# Reshaping a nanobody against an AIG2-like protein

The starting design is a nanobody that sits across several strands and neighbouring loops of a gamma-glutamylcyclotransferase AIG2-like domain-containing protein from Nitrospinota.

Target: MANMINFFTYGELMNPKVMEEHGLQYNALFCVSLSAWRLVFNKIPFEENAPPELGLANIVPSQNGLGMMEGVLYEMDERYLPQLDELHRSPKEYQRKTMRFTKHDFTSISGFVYVAREGTTSDNLRPSKAILQKIRSAKKNMQMLYFSRLMNMPTYD

Starting design: EVQLVESGGGLVQPGGSLTLSCAASGSNIRFATMAWYRQAPGKKRELVAGIMGADYTKYMDSVKGRFTISRDNAKNSVYLQMNSLRAEDTAVYYCTAIALDLESGLNADYWGQGTLVTVSS

Here is the predicted structure of the unmutated complex.
């Protein structure tokens, strides 16, 4: 009695090799868009010894509804949900939310996404070069303009 | 709550033109995914045209070159210019959005009530 879930991701897990490294299997993946939200790197890392300037990926509503973001949506067995929660330290650090996303054929698809909880973010954080490099492999699945903006984000290192 | 209100439908002869309008409230539709769907009697709804982001548009094959989707962000509105209309274009046309609901802060699907387009001699 396997049930499928749709997991939207916008950080390192957009790279299928990172999914594989965690033993997470999926049946399909899609590039999908989410309007009026934007990718930021304002999530305080889980470990106390992380570089103090380092931010993990998060999403926030965009100011005045401007812009859109893209990510990867994985169709996968719900048995992996506890592993996804553990990776995101949910519900303590990230919270699951259900949203509607747009596939490139303009159909909508429902899925869940991890959003940082209140009190776990800071405005002075930046991604590492390593995080951006892992995301680079998702280039094929993204609109070129969005990908270019993502790769040009300032890093702390 | 996000609301979408269509207008501009009506009766038109083959070869004629109509402009459909869709006014949005309860969300800013700038860069939202907006689309026009249509449903003829006894048929499934089908995507006619869509607009996403600044300039990303898509059209069903049978309307390419005849229909144009556009967005006026100042009026928070989307339009469908329909030219060279044919009998097979007869349908109820629905404006749709995948957009941020300003009250909930989450993206969801929204549909208008539809506007009837009839192409007939």
């Amino acid at each position: 009695m396997a049930n499928m879930i749709n997991f939207f991701t916008y950080g390192e897990l957009m790279n299928p090799k990172v999914m594989e490294e965690h033993g997470l299997q999926y049946n399909a993946l899609f590039c999908v868009s989410l309007s009026a939200w934007r990718l930021v790197f304002n999530k305080i890392p889980f470990e106390e010894n992380a570089p103090p300037e380092l931010g993990l990926a998060n999403i926030v509503p965009s100011q005045n509804g401007l812009g859109m973001m893209e990510g990867v949506l994985y169709e996968m067995d719900e048995r992996y949900l506890p592993q996804l929660d553990e990776l995101h330290r949910s519900p303590k650090e990230y919270q699951r939310k259900t949203m509607r996303f747009t596939k490139h054929d303009f159909t909508s698809i429902s899925g869940f996404v991890y959003v940082a909880r209140e009190g776990t973010t800071s405005d002075n954080l930046r991604p590492s070069k390593a995080i951006l490099q892992k995301i680079r492999s998702a280039k094929k699945n993204m609109q070129m303009l969005y990908f270019s903006r993502l790769m040009n984000m300032p890093t702390y290192d | 709550e996000v609301q979408l209100v269509e207008s501009g439908g009506g009766l038109v002869q083959p070869g004629g033109s109509l402009t459909l309008s869709c006014a949005a409230s309860g969300s800013n539709i700038r860069f939202a995914t907006m689309a026009w769907y249509r449903q003829a009697p006894g048929k499934k709804r089908e995507l006619v045209a869509g607009i996403m982001g600044a300039d990303y548009t898509k059209y069903m094959d049978s309307v390419k070159g005849r229909f144009t989707i556009s967005r006026d962000n100042a009026k928070n509105s989307v339009y469908l210019q329909m030219n060279s209309l044919r009998a097979e274009d007869t349908a109820v046309y629905y404006c749709t959005a995948i957009a941020l609901d300003l009250e909930s802060g989450l993206n969801a699907d929204y549909w208008g009530q539809g506007t009837l387009v009839t192409v007939s001699s």

All structures and binding changes here are computed, not measured. Numbering runs sequentially along each chain, without an antibody scheme.

The binder's T33, L47, M52, Y56 and K58 gather around target F106. CDR1 rests against the loop carrying target N64 and L66. In CDR3, N107 hydrogen-bonds to target W37 and the S35 backbone, while D109 forms a salt bridge with target R100. Each new design is made from the best so far, the baseline.

## Small residues across the CDRs

The first mutation is G50K, at a CDR2 glycine that only grazes target F106. Introduced into this binder, it is a large predicted setback. The model cannot place the complex reliably, perhaps because a lysine has no room here.

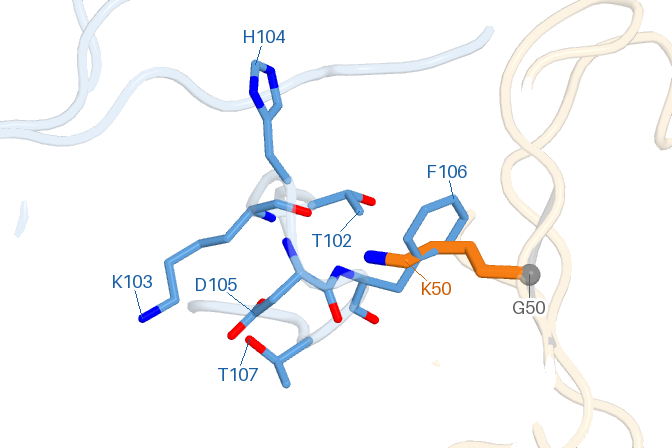
G50K laid onto the earlier design's pose near target T102 to T107, with the old side chain gray, the new one orange and target residues blue. Here and below, any dashes link polar atoms that lie close in one sampled model; a bond that most other predictions lack is treated as absent in the text.

Next is G105Y, at a CDR3 glycine that brushes target W37. The predicted call: much weaker binding. Again no dependable arrangement emerges. The ring may be too bulky, or the loop may need a bend that glycine makes easily.

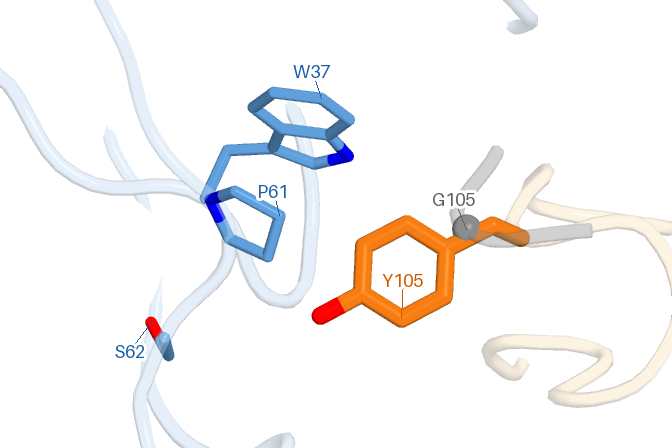
G105Y with target W37, P61 and S62.

A32G removes a CDR1 methyl group where the binder lightly touches target S35. Following this mutation, the complex shows greatly improved predicted binding, and the design becomes the baseline.

G32 itself only skims target S35, A36 and G65. Elsewhere, binder L100 gains packing against target W37 and P61, and binder N73 replaces R30 and F31 against target L66, although binder T33 loses its hydrogen bond to target T102. A smaller, more flexible residue probably lets the loops settle differently.

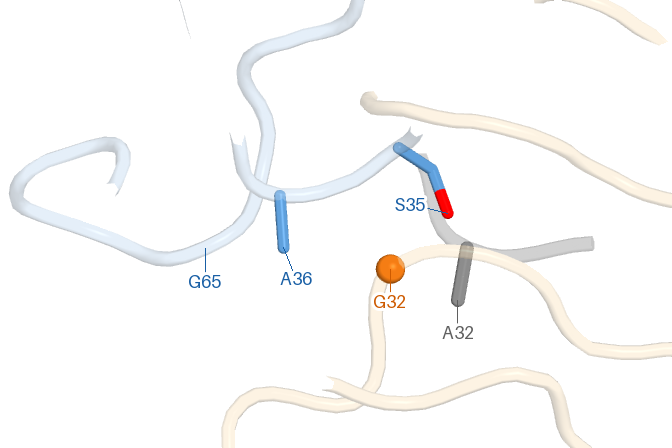
A32G with target S35, A36 and G65.

## CDR2 and target F106

I51W and K58R arrive together: I51 has marginal contact with target F106, while K58 lies against it. In this binder, the pair is a major setback for modelled binding. R58 keeps that packing and W51 merely grazes target L66 and F106, but binder L106 leaves target K97 and M99. Neither mutation can be blamed alone.

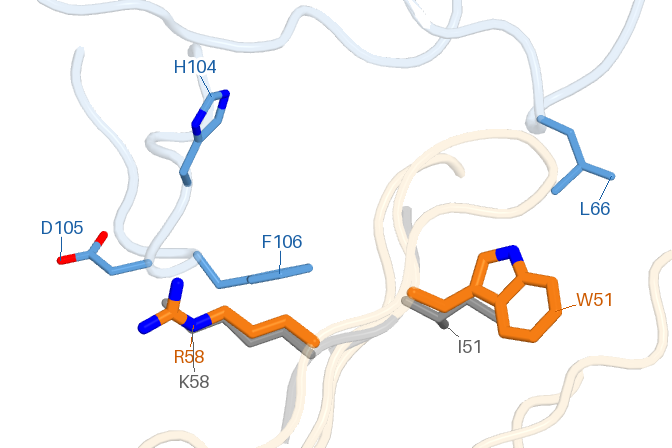
I51W and K58R with target L66, H104, D105 and F106.

I51R changes just that isoleucine at the edge of target F106. The prediction is sharply reduced binding. R51 makes little contact, while binder L100 and L102 come off target P61. Position 51 usually faces a nanobody's core, so a long charged chain, like the bulky tryptophan before it, may disturb the support beneath the loops.

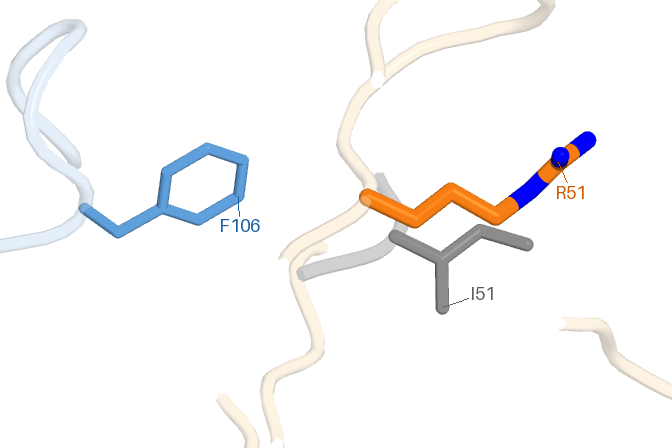
I51R with target F106.

G50W puts an aromatic ring on the glycine beside target F106. After this change, the complex shows severely impaired predicted binding, with no trustworthy placement. Lysine and tryptophan differ greatly in chemistry, which points to size as the shared problem.

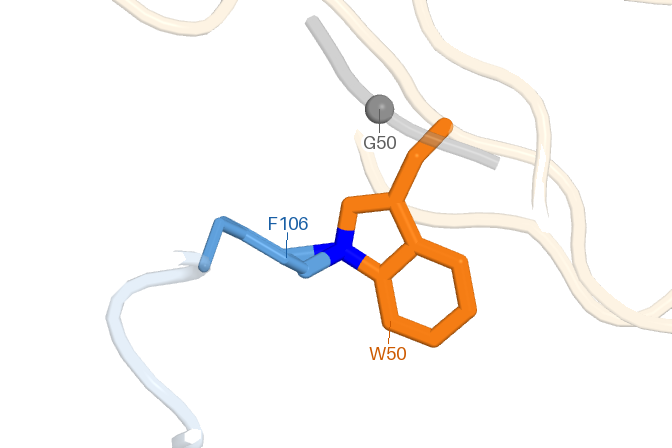
G50W with target F106.

## CDR3 and CDR1 along the strands

D109R reverses the charge of the binder aspartate that pairs with target R100 and hydrogen-bonds to target S108. Introduced here, it is a heavy blow to predicted binding. The hydrogen bond survives, but the salt bridge goes. Putting a positive charge beside the target's arginine likely turns attraction into repulsion.

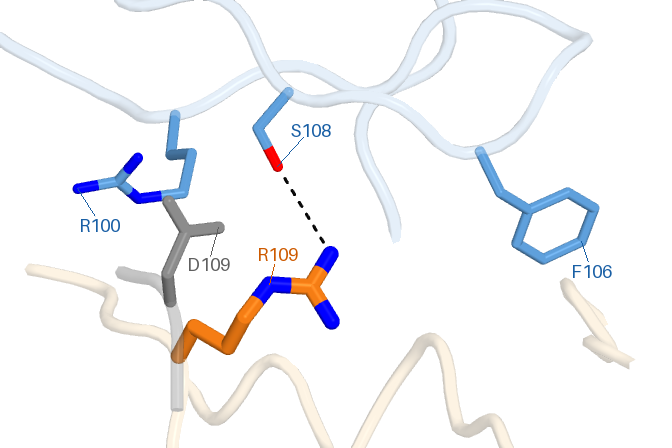
D109R with target R100, F106 and S108.

Now consider G32T with N107I. G32 skims target S35, A36 and G65. N107 lies against target L34 and M99 and hydrogen-bonds to W37 and the backbones of S35 and R100. The computed verdict is far weaker binding, and the complex cannot be modelled with confidence. Threonine may crowd CDR1, and isoleucine cannot make side-chain hydrogen bonds, but this design does not separate the two effects.

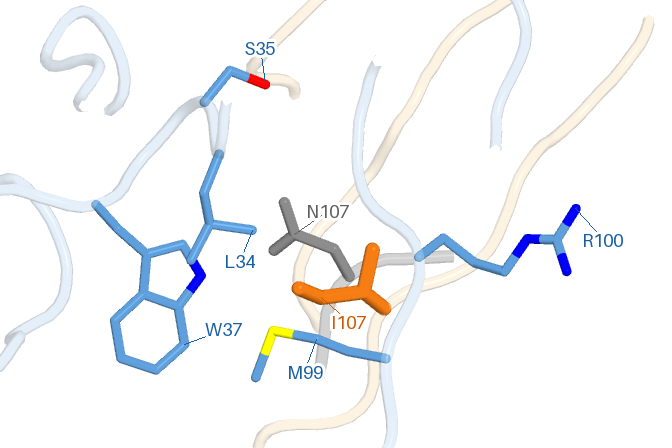
N107I laid onto the earlier design's pose, with target L34, S35, W37, M99 and R100.

R30I replaces a CDR1 arginine resting on target G65. Following the swap, the complex shows improved predicted binding, so R30I joins A32G in the baseline. I30 nestles against target A36 and N64, a patch that may suit a compact hydrophobic group better than a long charged one. Binder L106 also loses target K97 and M99, as in some poorer designs, so that loss alone does not decide an outcome.

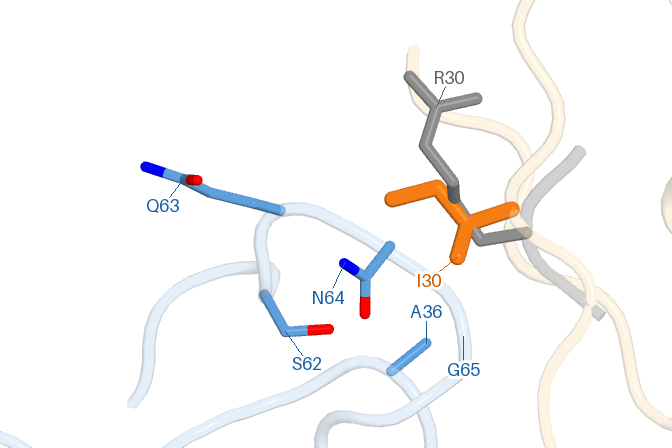
R30I with target A36 and S62 to G65.

T33S trims a methyl from the binder threonine that hydrogen-bonds to target S35 and leans on F106. In this binder, it is a predicted setback. Serine keeps a hydroxyl, yet has only faint contact with target S35, T102 and F106. The methyl probably both supplies packing and holds the hydroxyl in position.

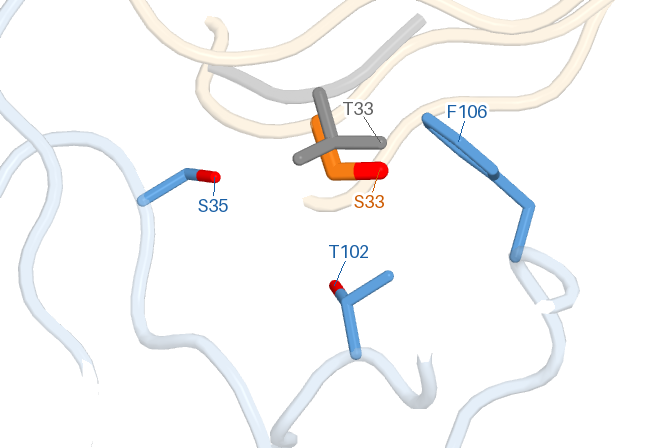
T33S with target S35, T102 and F106.

Next comes N107E. In the current baseline, this asparagine lies against target M99 and R100 and hydrogen-bonds to the R100 backbone. The predicted call: a steep drop in binding. E107 only brushes target L34, S35, W37 and R100, forming no salt bridge despite the nearby arginine. Glutamate is longer and its side chain cannot donate a hydrogen bond, so it likely fits this site poorly.

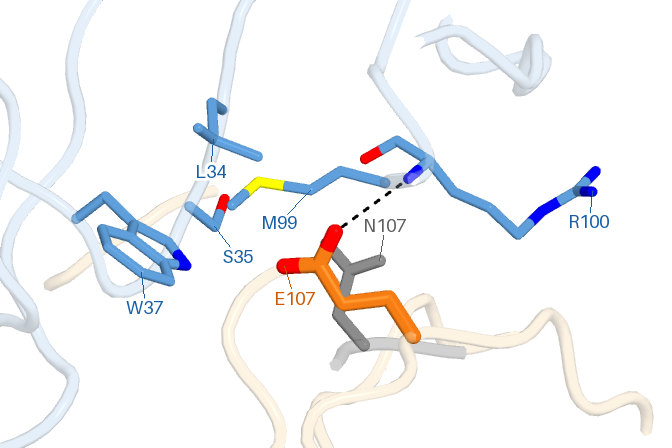
N107E with target L34, S35, W37, M99 and R100.

L106V and A108S change the binder residues flanking N107, which graze target T98 and R100 respectively. With both in place, the complex shows better predicted binding, and both enter the baseline.

V106 sits against target K97 and M99, while the new serine still makes little contact. Binder I98 now meets target T102 and S108, and binder T33 regains its hydrogen bond to T102. The shorter valine may seat CDR3 better, though either mutation could be responsible.

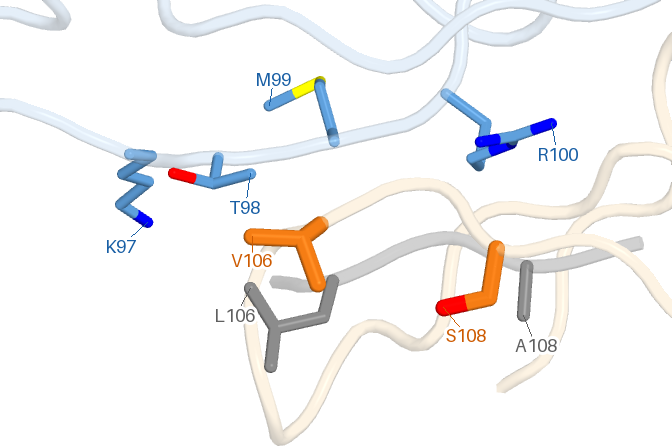
L106V and A108S with target K97, T98, M99 and R100.

D109E lengthens the binder's acidic side chain facing target R100 and S108. Introduced here, it is roughly neutral for predicted binding, and the baseline keeps aspartate. The salt bridge and hydrogen bond persist, though binder I98 loses its packing against target T102 and S108. Set beside D109R, this suggests that charge matters more than length.

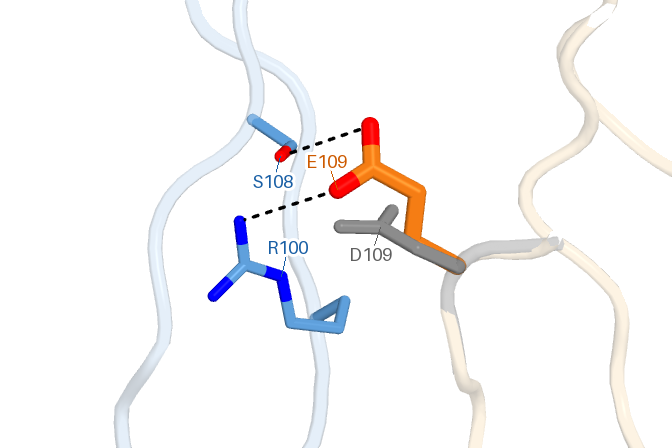
D109E with target R100 and S108.

## Around target F106 and W37

G50A adds a single methyl to the binder glycine bordering target F106. The prediction is greatly reduced binding. A50 does pack against F106, but binder T33 loses its hydrogen bond to target T102, and binder I98 lifts off target T102 and S108. Together with the lysine and tryptophan results, this suggests that F106 needs the space glycine leaves empty.

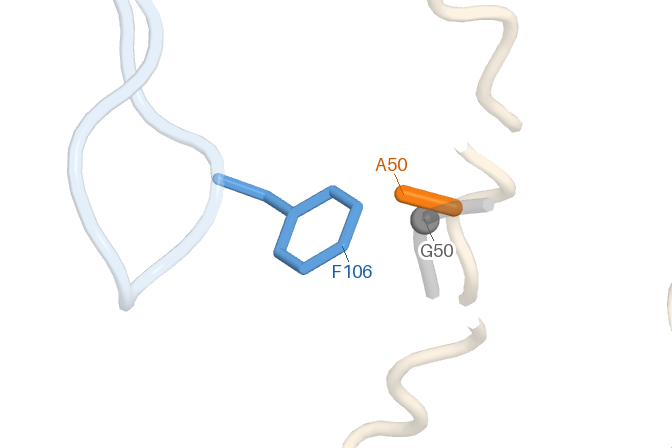
G50A with target F106.

L100I and S108G both alter CDR3. L100 spans target A36, W37 and P61, while binder S108 lightly touches target R100. Following these mutations, the complex shows much poorer predicted binding. I100 keeps A36 and W37 but misses P61, and binder I30 shifts from target A36 and N64 to Q63. Isoleucine's different branching may cost reach, or glycine may loosen the loop; the pairing leaves that open.

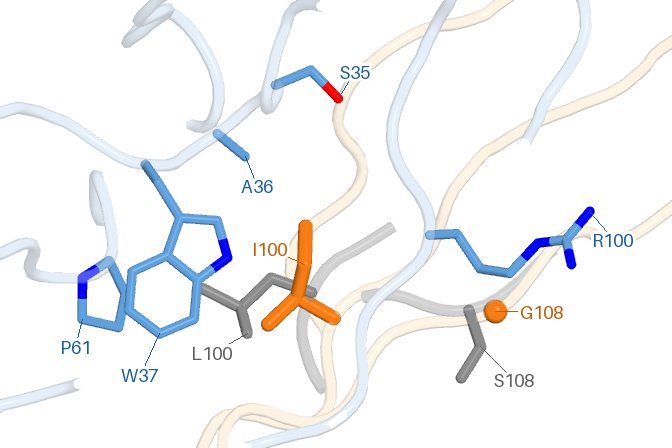
L100I and S108G with target S35, A36, W37, P61 and R100.

N107Y replaces an asparagine that now touches target M99 and hydrogen-bonds to W37 and the S35 and R100 backbones. Introduced into this binder, it is a large setback for expected binding. Y107 keeps the S35 and W37 bonds and presses on target L34, M99 and R100, so its own contacts explain little. Its backbone bond to R100 disappears, however, as does binder T33's backbone bond to target S35. The ring may nudge the wider interface out of register.

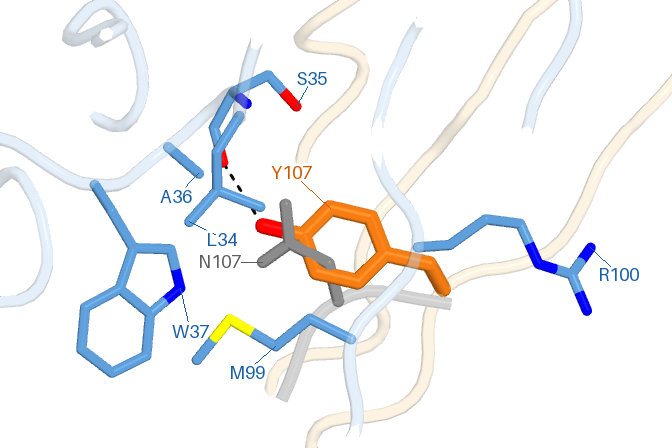
N107Y with target L34, S35, A36, W37, M99 and R100.

## The whole interface

The best design carries R30I, A32G, L106V and A108S. It is predicted to bind far better than the start, and its interface is modelled with confidence.

Final design: EVQLVESGGGLVQPGGSLTLSCAASGSNIIFGTMAWYRQAPGKKRELVAGIMGADYTKYMDSVKGRFTISRDNAKNSVYLQMNSLRAEDTAVYYCTAIALDLESGVNSDYWGQGTLVTVSS

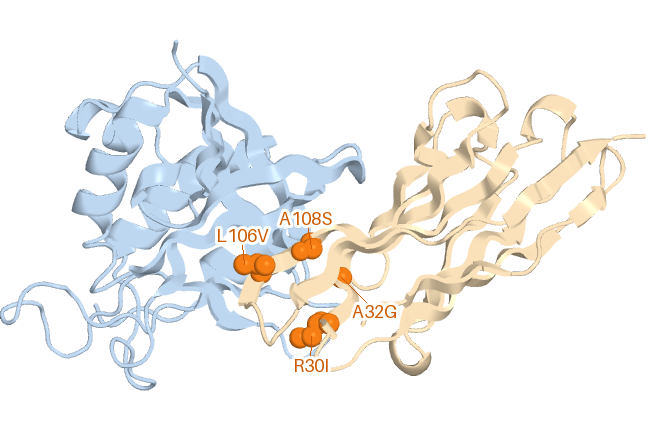
The final complex, with the target pale blue, the binder pale orange and side chains that differ from the start as orange spheres.

The predictions favor a binder that cups target F106 with T33, L47, M52, Y56 and K58, leaving glycine at 50 to make room. Along the strands, they favor threonine at binder position 33, asparagine at 107 and an acid at 109 to meet target R100. Elsewhere on the binder, they prefer glycine at 32 and aliphatic packing from I30, L100 and V106, although the last two were varied only alongside position 108.

The changes to avoid, by the same predictions, are any side chain at binder position 50, bulky or charged replacements at 51 and 107, a large ring at 105 and positive charge at 109. This target appears to reward side chains that let the whole interface settle, and a new contact is worth little if it displaces its neighbours.